The target is a DUF7336 domain-containing protein from bacteria, and its sequence, which may be one domain of a longer protein, is: MRTVFLLWHARPLDGDETEDKLVGVYSSADEANAAKMRKLQFEGFRDHPDGFLVSEYEVDRDAWSEGFAAR

The binder is a 79-residue minibinder, and its starting sequence is: SRIEELIELGEAWAIAIIEAGKEYDEEDVAESLAEYRDEILALSDKELEEIVRAELPNQSPKVIELTIDILLAFKREAQ

Here is the predicted structure of the unmutated complex.
Amino acid sequence: MRTVFLLWHARPLDGDETEDKLVGVYSSADEANAAKMRKLQFEGFRDHPDGFLVSEYEVDRDAWSEGFAAR
Amino acid sequence: SRIEELIELGEAWAIAIIEAGKEYDEEDVAESLAEYRDEILALSDKELEEIVRAELPNQSPKVIELTIDILLAFKREAQ
Repeated sequence: MRTVFLLWHARPLDGDETEDKLVGVYSSADEANAAKMRKLQFEGFRDHPDGFLVSEYEVDRDAWSEGFAAR
Repeated sequence: SRIEELIELGEAWAIAIIEAGKEYDEEDVAESLAEYRDEILALSDKELEEIVRAELPNQSPKVIELTIDILLAFKREAQ
């Protein structure tokens, strides 16, 4: 397995800041998106559905070069 | 193998939270890794630690230790 998918959620705080959370790591984009849909049933995530981000991580490389290609 | 996949997922968790300066929620870890429940329950804590170290020989000690911690948390939640 060379690529995994990270599901992040950014919840707005006061001002311009967010509280960012790694919600999960998944073996496919489909699984990450399914997890997003499940999390939307919870109050904190439901209130901020636009805070989700799916990013890619390549397991065979250092994180500095590949793990956050979607940033 | 599915164990290798699980270790790679745990490694990615560890790297991501170290780089972001964050903490992880054990329930989130368990939900995220749920499809590997049978694999994690087949191992003792000692076997899990040994396999992680064997699969990540070139990884930093900080990442290795956190990967082990994350997978042990998953194991506790899965039991």

Whether each mutation raised, lowered or preserved binding was judged computationally, and the structures were likewise modelled, not measured.

The site on the target is a sheet surface with charged residues at its margins. Its strands contribute R2, V4, L6 and W8, the stretch from D20 to Y26, and Y57 and V59. The neighboring helix contributes E31, R38 and K39, and a loop running from D60 to S65 lies beyond V59. In the starting model, helix 1 of the binder lay over the strands: L9 sat against target M1, V4, V25 and Y26, W13 covered L22 to V25, and A12 and I15 met Y57. E8, on the same helix, touched M1 and V59. Helix 2 of the binder faced the charged side, with D28 and E31 forming salt bridges to target K21, R38 and K39. S32 hydrogen-bonded to the backbone of V25, and E35, in the loop after helix 2, lay close to target E31, which is also negative.

Each round started from the best sequence so far, called the parent sequence.

In the first round, S32V and E35G were introduced together, and the pair was predicted to impair binding severely. In the parent sequence, S32 touched target G24 and Y26 and hydrogen-bonded to the backbone of V25, while E35 faced the like-charged target E31. With both mutations the model no longer placed the binder reliably, so there were no new contacts to compare. Valine cannot make serine's side-chain hydrogen bond, which may have contributed, but the round could not separate the two changes. The parent sequence was kept.

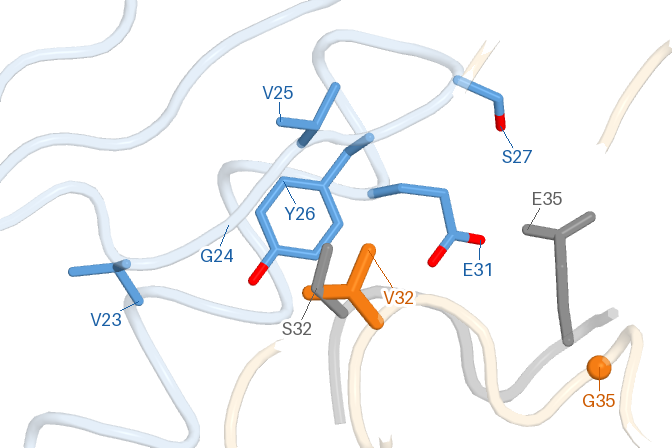
S32V and E35G near target residues V23, G24, V25, Y26, S27 and E31, with the old side chains in gray, the new ones in orange and the target's residues in blue. Throughout, dashed lines are the polar contacts of just the one model drawn; the description keeps to bonds found in a majority of the models.

L9I, in the middle of helix 1, came next and was predicted to impair binding. L9 had rested against target M1, V4, V25 and Y26, whereas I9 kept only V25. Contacts also disappeared elsewhere, between I17 and target L22 and between S32 and target G24, although E8 gained one with R2. Leucine and isoleucine are equally large and similarly greasy, so the difference probably lay in shape, the branched isoleucine filling this patch less well. The parent sequence stayed unchanged.

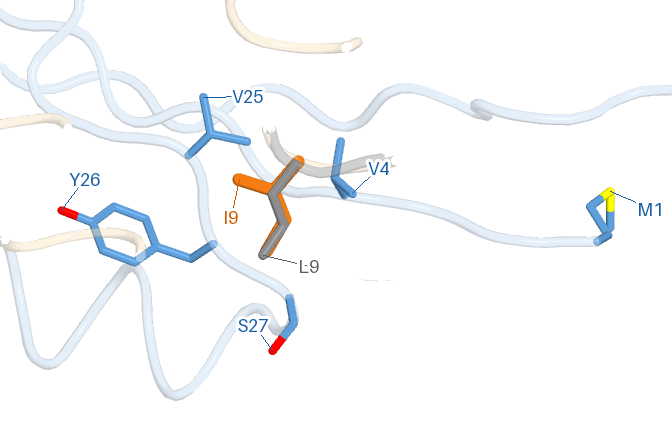
L9I beside target residues M1, V4, V25, Y26 and S27.

The third round combined E8D and E11L, both on helix 1, and together they were predicted to improve binding. E8 had packed against target M1 and V59; D8 instead formed salt bridges with R2 and R61 while still touching V59. E11 had made only slight contact with Y57 and V59, and L11 packed against V59 and R61. Nearby, E5 reached R2, I15 reached S65 and E55 formed a salt bridge with R61, while W13 lost V23. An acid between two arginines and a greasy side chain on V59 are both sensible matches, but the gain belongs to the pair, since neither mutation was tried alone. The double mutant became the new parent sequence.

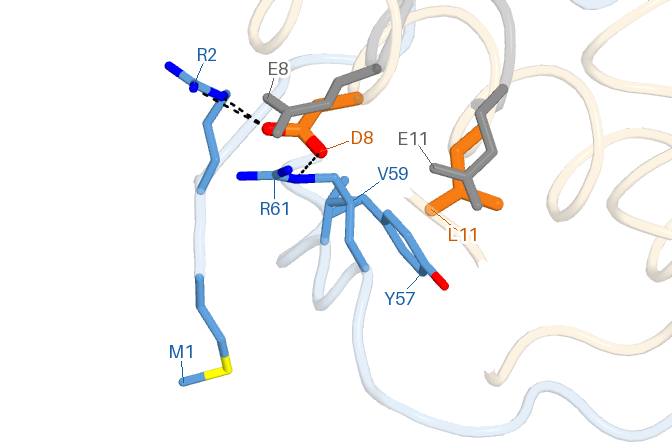
E8D and E11L near target residues M1, R2, Y57, V59 and R61.

E31M, on helix 2, was predicted to impair binding. In the new parent sequence, the binder's E31 hydrogen-bonded to target Y26 and formed a salt bridge with R38. M31 settled on no target residue at all. Methionine is about as long as glutamate but carries no charge, so it had nothing to offer the arginine, which probably explains the loss. The mutation was not carried forward.

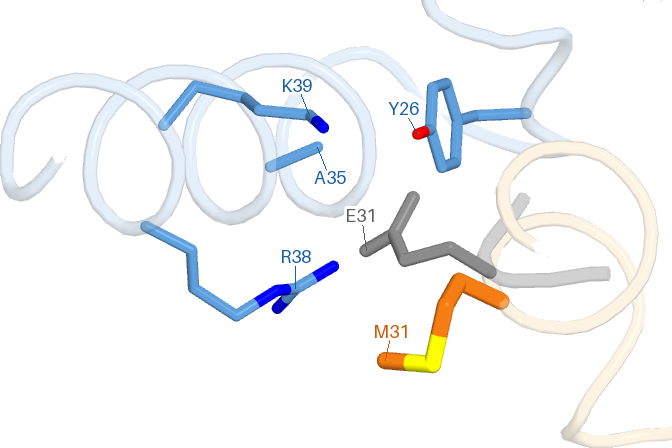
E31M near target residues Y26, A35, R38 and K39.

L11K and Q59R were then made together, and this double mutant was also predicted to impair binding. L11 had packed against target V59 and R61, and K11 kept only V59. Q59, in a loop near the binder's last helix, had hydrogen-bonded to S65 and to the backbone of D60, R61, A63 and S65; R59 retained little more than a brush with D60. The binder also shifted on the target, and contacts made by D8, I15 and S32 were lost. Adding positive charge near target R61 may have been unfavorable, though the two mutations cannot be told apart here. The parent sequence remained as it was.

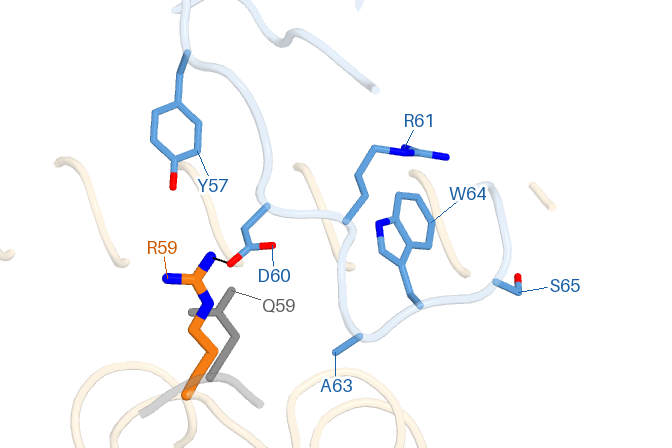
Q59R near target residues Y57, D60, R61, A63, W64 and S65.

The next pair, L9F with A20V, was predicted to impair binding as well. F9 held the parent's contacts with target V4, V25 and Y26 and added R2 and S27. V20, near the end of helix 1, touched W8 just as A20 had. The losses came at other positions: D8 left V59, A12 left Y57 and K22 left D20, against gains by W13 at V23 and by the binder's E31 at K39. The contacts at the two mutated positions therefore do not explain the result, and neither mutation could be singled out from this round. Neither was adopted.

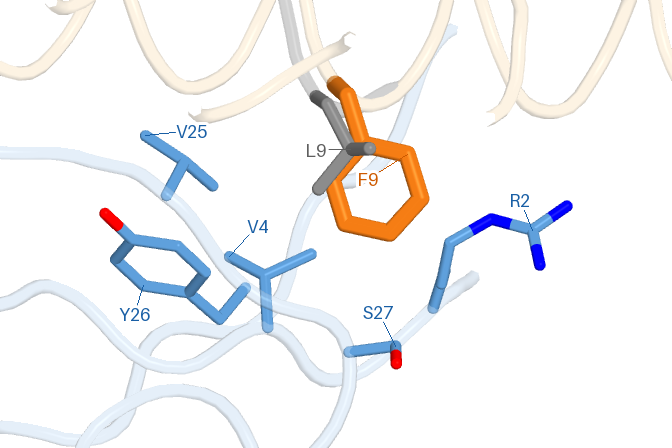
L9F near target residues R2, V4, V25, Y26 and S27.

L9F was next made alone, and predicted binding was essentially unchanged. F9 again covered target V4, V25 and Y26 and reached S27, while W13 gained V23. Phenylalanine is greasy like leucine, which probably let it substitute without cost, but the extra contact brought no predicted benefit. Comparison with the previous round suggests that A20V was what made that pair worse, at least when F9 was present. L9 was retained.

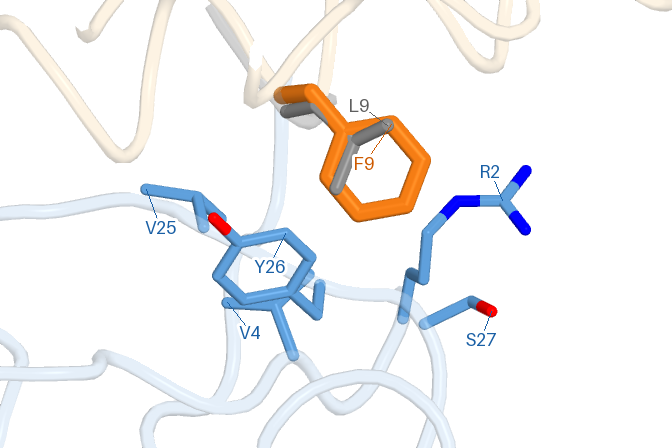
L9F as a single mutation, near target residues R2, V4, V25, Y26 and S27.

E31Q returned to helix 2 and was predicted to leave binding about as it was. The parent's hydrogen bond to target Y26 and salt bridge with R38 gave way to a hydrogen bond between Q31 and K39. Glutamine is nearly the same size as glutamate and still polar, so the new hydrogen bond may have made up for the missing charge. Without a predicted gain, the parent sequence was not replaced.

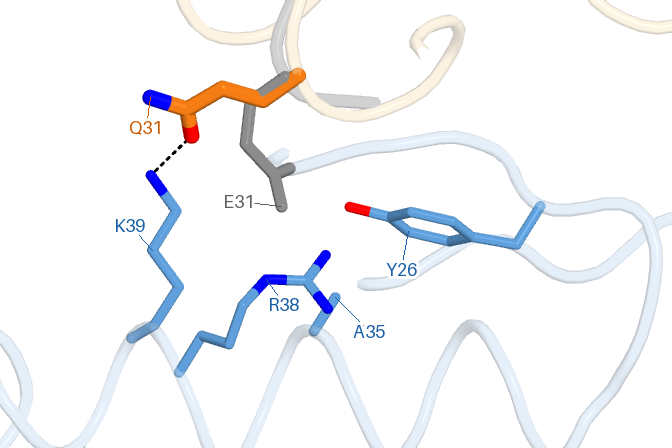
E31Q near target residues Y26, A35, R38 and K39.

E31I, at the same position, was predicted to impair binding. I31 made no lasting contact with the target, so the links to Y26 and R38 were lost with nothing in their place. Contacts from I17 to L22 and from K22 to D20 also vanished. As with methionine, a greasy side chain facing the target's arginine and lysine was probably a poor match. The parent sequence still carried E31.

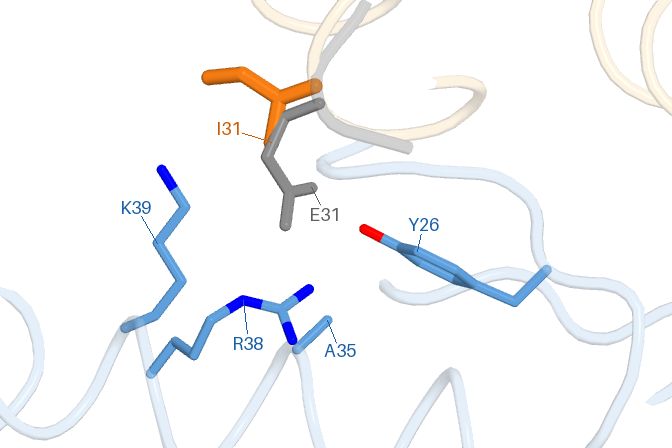
E31I near target residues Y26, A35, R38 and K39.

K22Q, in the loop after helix 1, was predicted to make no real difference to binding. K22 had packed against target D20. Q22 hydrogen-bonded to the backbone of D20 and L22 and lay against K21; elsewhere E35 gained a hydrogen bond to S27 and I15 lost Y57. Lysine's charge suits D20 and glutamine's side chain suits exposed backbone, so one reasonable polar contact may simply have replaced another. K22 was kept.

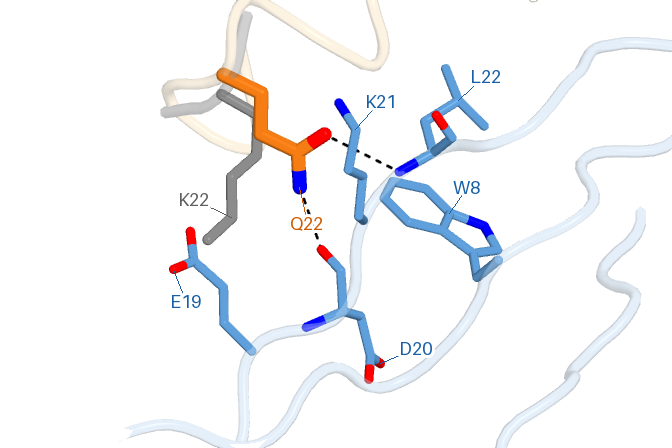
K22Q near target residues W8, E19, D20, K21 and L22.

E31T was predicted to impair binding. T31 made only a marginal contact with target R38, and the hydrogen bond to Y26 was gone. On helix 1, L9 lost V25 and Y26 and A12 lost Y57, while A12, I15 and A16 picked up contacts with V4, G67 and L22. Threonine is polar, but it is shorter than glutamate or glutamine and uncharged, and was probably too small to replace the parent's contacts. The mutation was dropped.

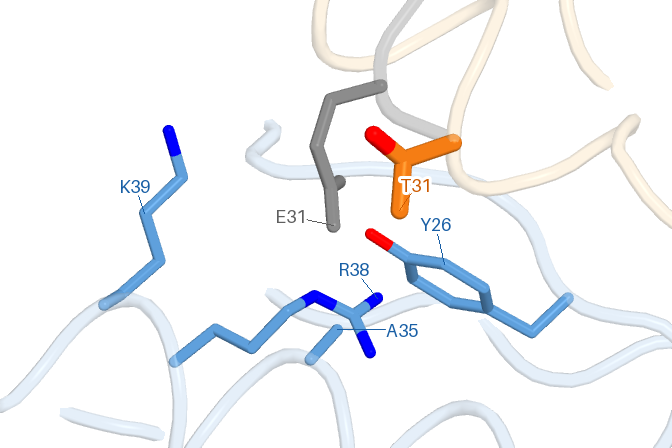
E31T near target residues Y26, A35, R38 and K39.

V63L, on the binder's last helix, was predicted to be neutral for binding. V63 had only grazed target S65, and L63 did the same. Small changes occurred elsewhere: I7 met R61, I18 met F68 and K22 hydrogen-bonded to the backbone of D20, while I15 lost S65. A slightly larger greasy side chain at the fringe of the interface probably had little to act on. V63 stayed in the parent sequence.

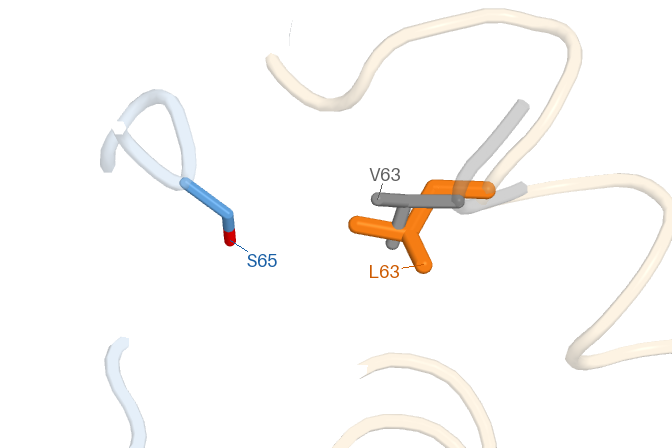
V63L near target residue S65.

L11D, on helix 1, was predicted to impair binding severely. L11 had packed against target V59 and R61, and D11 held on to neither. D8 also lost its packing on R61, I15 lost S65 and N58 lost its hydrogen bond to the backbone of D62; W13 and K22 gained a contact each. An acid might have been expected to attract R61, but none of that appeared in the model, and a small charged side chain is a poor partner for the greasy V59. The parent sequence kept L11.

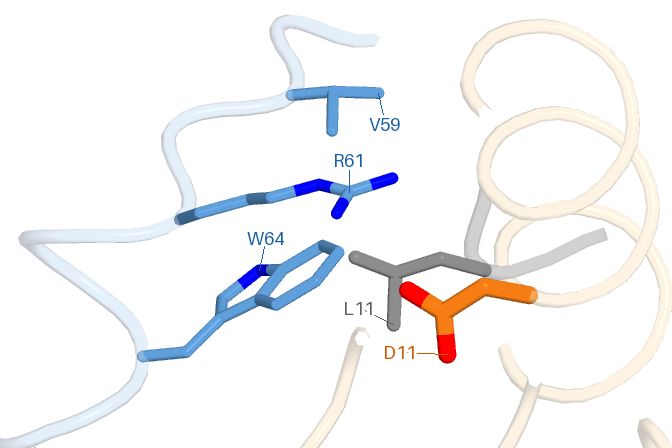
L11D near target residues V59, R61 and W64.

A16V, also on helix 1, was predicted to improve binding. A16 had lightly touched target L6, W8 and L22, whereas V16 packed firmly against all three and against Y57. A12 gained V59, W13 gained V23 and K22 gained a hydrogen bond to the backbone of D20, at the cost of I15's contact with Y57 and A20's with W8. The larger greasy side chain probably covered more of this greasy patch. As a single mutation it can be credited with the predicted gain, and it joined the parent sequence.

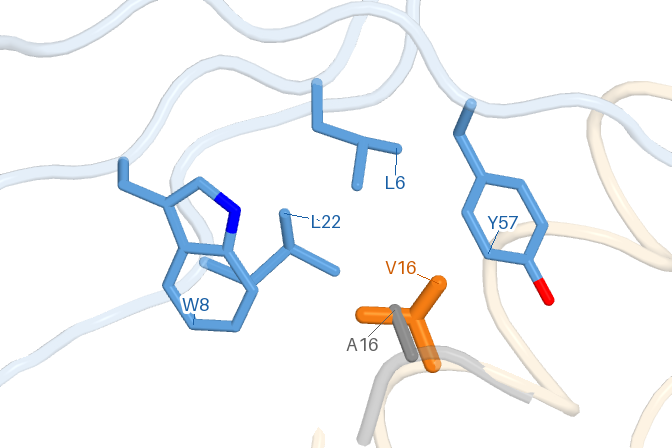
A16V near target residues L6, W8, L22 and Y57.

E19D and E35Q were made together on this new parent sequence, and predicted binding held steady. E19 had scarcely met target Y57, and D19 scarcely met G67. E35 had hydrogen-bonded to S27 while sitting close to the like-charged target E31; Q35 hydrogen-bonded to E31 instead. Removing the negative charge probably eased the repulsion, but the hydrogen bond to S27 was lost in exchange. Neither mutation was taken up.

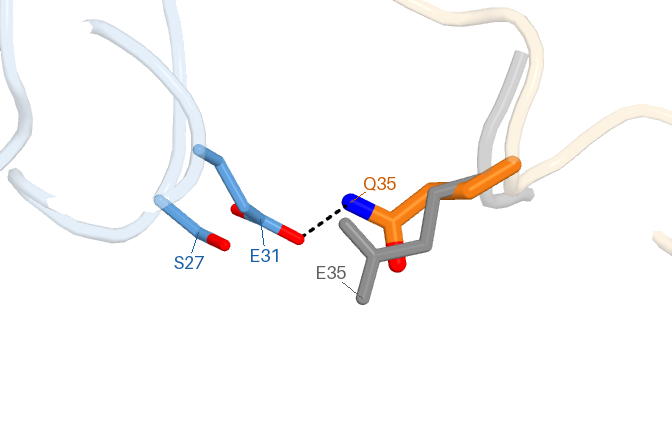
E35Q near target residues S27 and E31.

A30V and E35G, both in or just after helix 2, again left predicted binding much the same. Position 30 had no lasting target contact before or after. G35 made none either, so both the hydrogen bond to S27 and the nearby like charge disappeared, two effects that may have offset each other. D28 gained V23, while N58 and Q59 each lost a contact in the D60 to S65 loop. The parent sequence was unchanged.

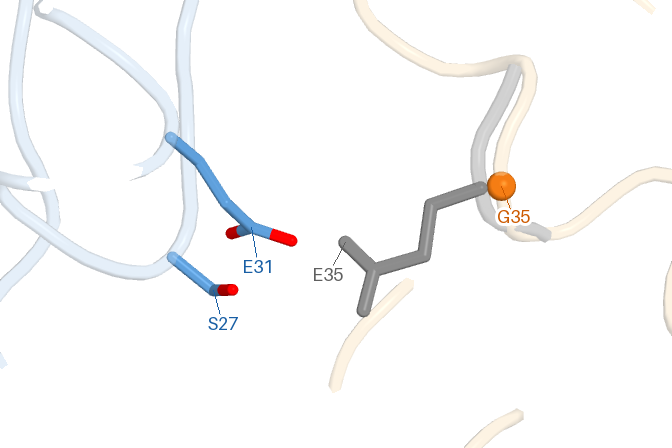
E35G near target residues S27 and E31.

Y36F, in the loop after helix 2, was likewise predicted to have no appreciable effect on binding. Y36 had just touched target S27, and F36 did not reach the target. The loss of one hydroxyl group at a marginal position probably mattered little. S32 also lost its hydrogen bond to the backbone of V25 in this model, without a predicted penalty. Y36 was retained.

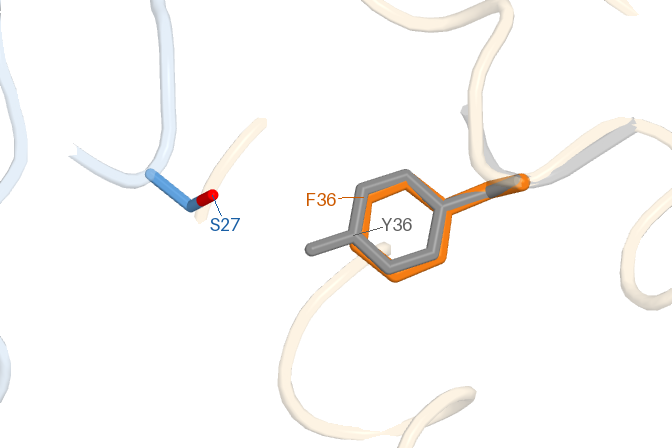
Y36F near target residue S27.

The best design of the series was therefore the starting sequence with E8D, E11L and A16V, predicted to bind far better than the start: SRIEELIDLGLAWAIVIIEAGKEYDEEDVAESLAEYRDEILALSDKELEEIVRAELPNQSPKVIELTIDILLAFKREAQ

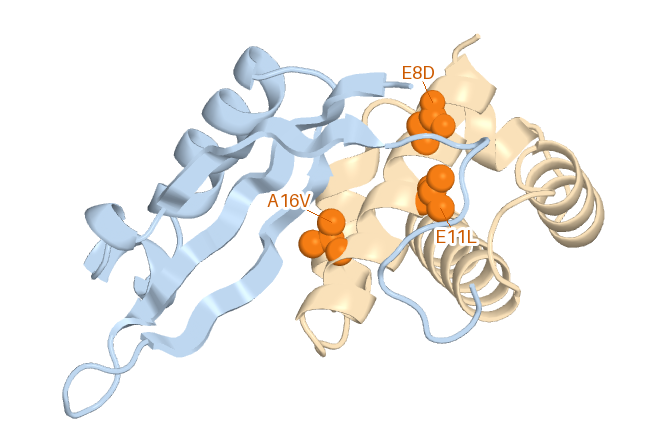
The whole complex, with the target in pale blue, the binder in pale orange and the side chains that differ from the starting sequence shown as orange spheres.

Taken together, the predictions favor a binder whose first helix covers the target's strands with well-fitted greasy side chains. Position 16 favored valine over alanine against L6, W8, L22 and Y57. Position 9 accepted leucine or phenylalanine against V4, V25 and Y26, but not isoleucine. W13, which was never varied, spanned L22 to V25. Position 11 favored leucine on V59 and R61: aspartate there was strongly disfavored, and lysine fared badly in a pair. More bulk was not always better, since valine at position 20 appeared harmful alongside F9.

Around this core, the predictions favor side chains that answer the target's charges. D8 sat between R2 and R61, though its benefit was never separated from that of L11. Position 31 called for a long polar side chain facing R38 and K39; glutamate and glutamine served about equally, while methionine, isoleucine and threonine did not. D28, never varied, paired with K21 and K39. Q59 hydrogen-bonded along the D60 to S65 loop, and replacing it with arginine is best avoided, although that change was tested only together with L11K. S32 also deserves caution: its replacement by valine was tried only in a pair that failed badly, and loss of its hydrogen bond alone carried no predicted cost in the Y36F model. Positions 22, 35, 36 and 63 were more forgiving, and the mutations tried there offered little predicted gain.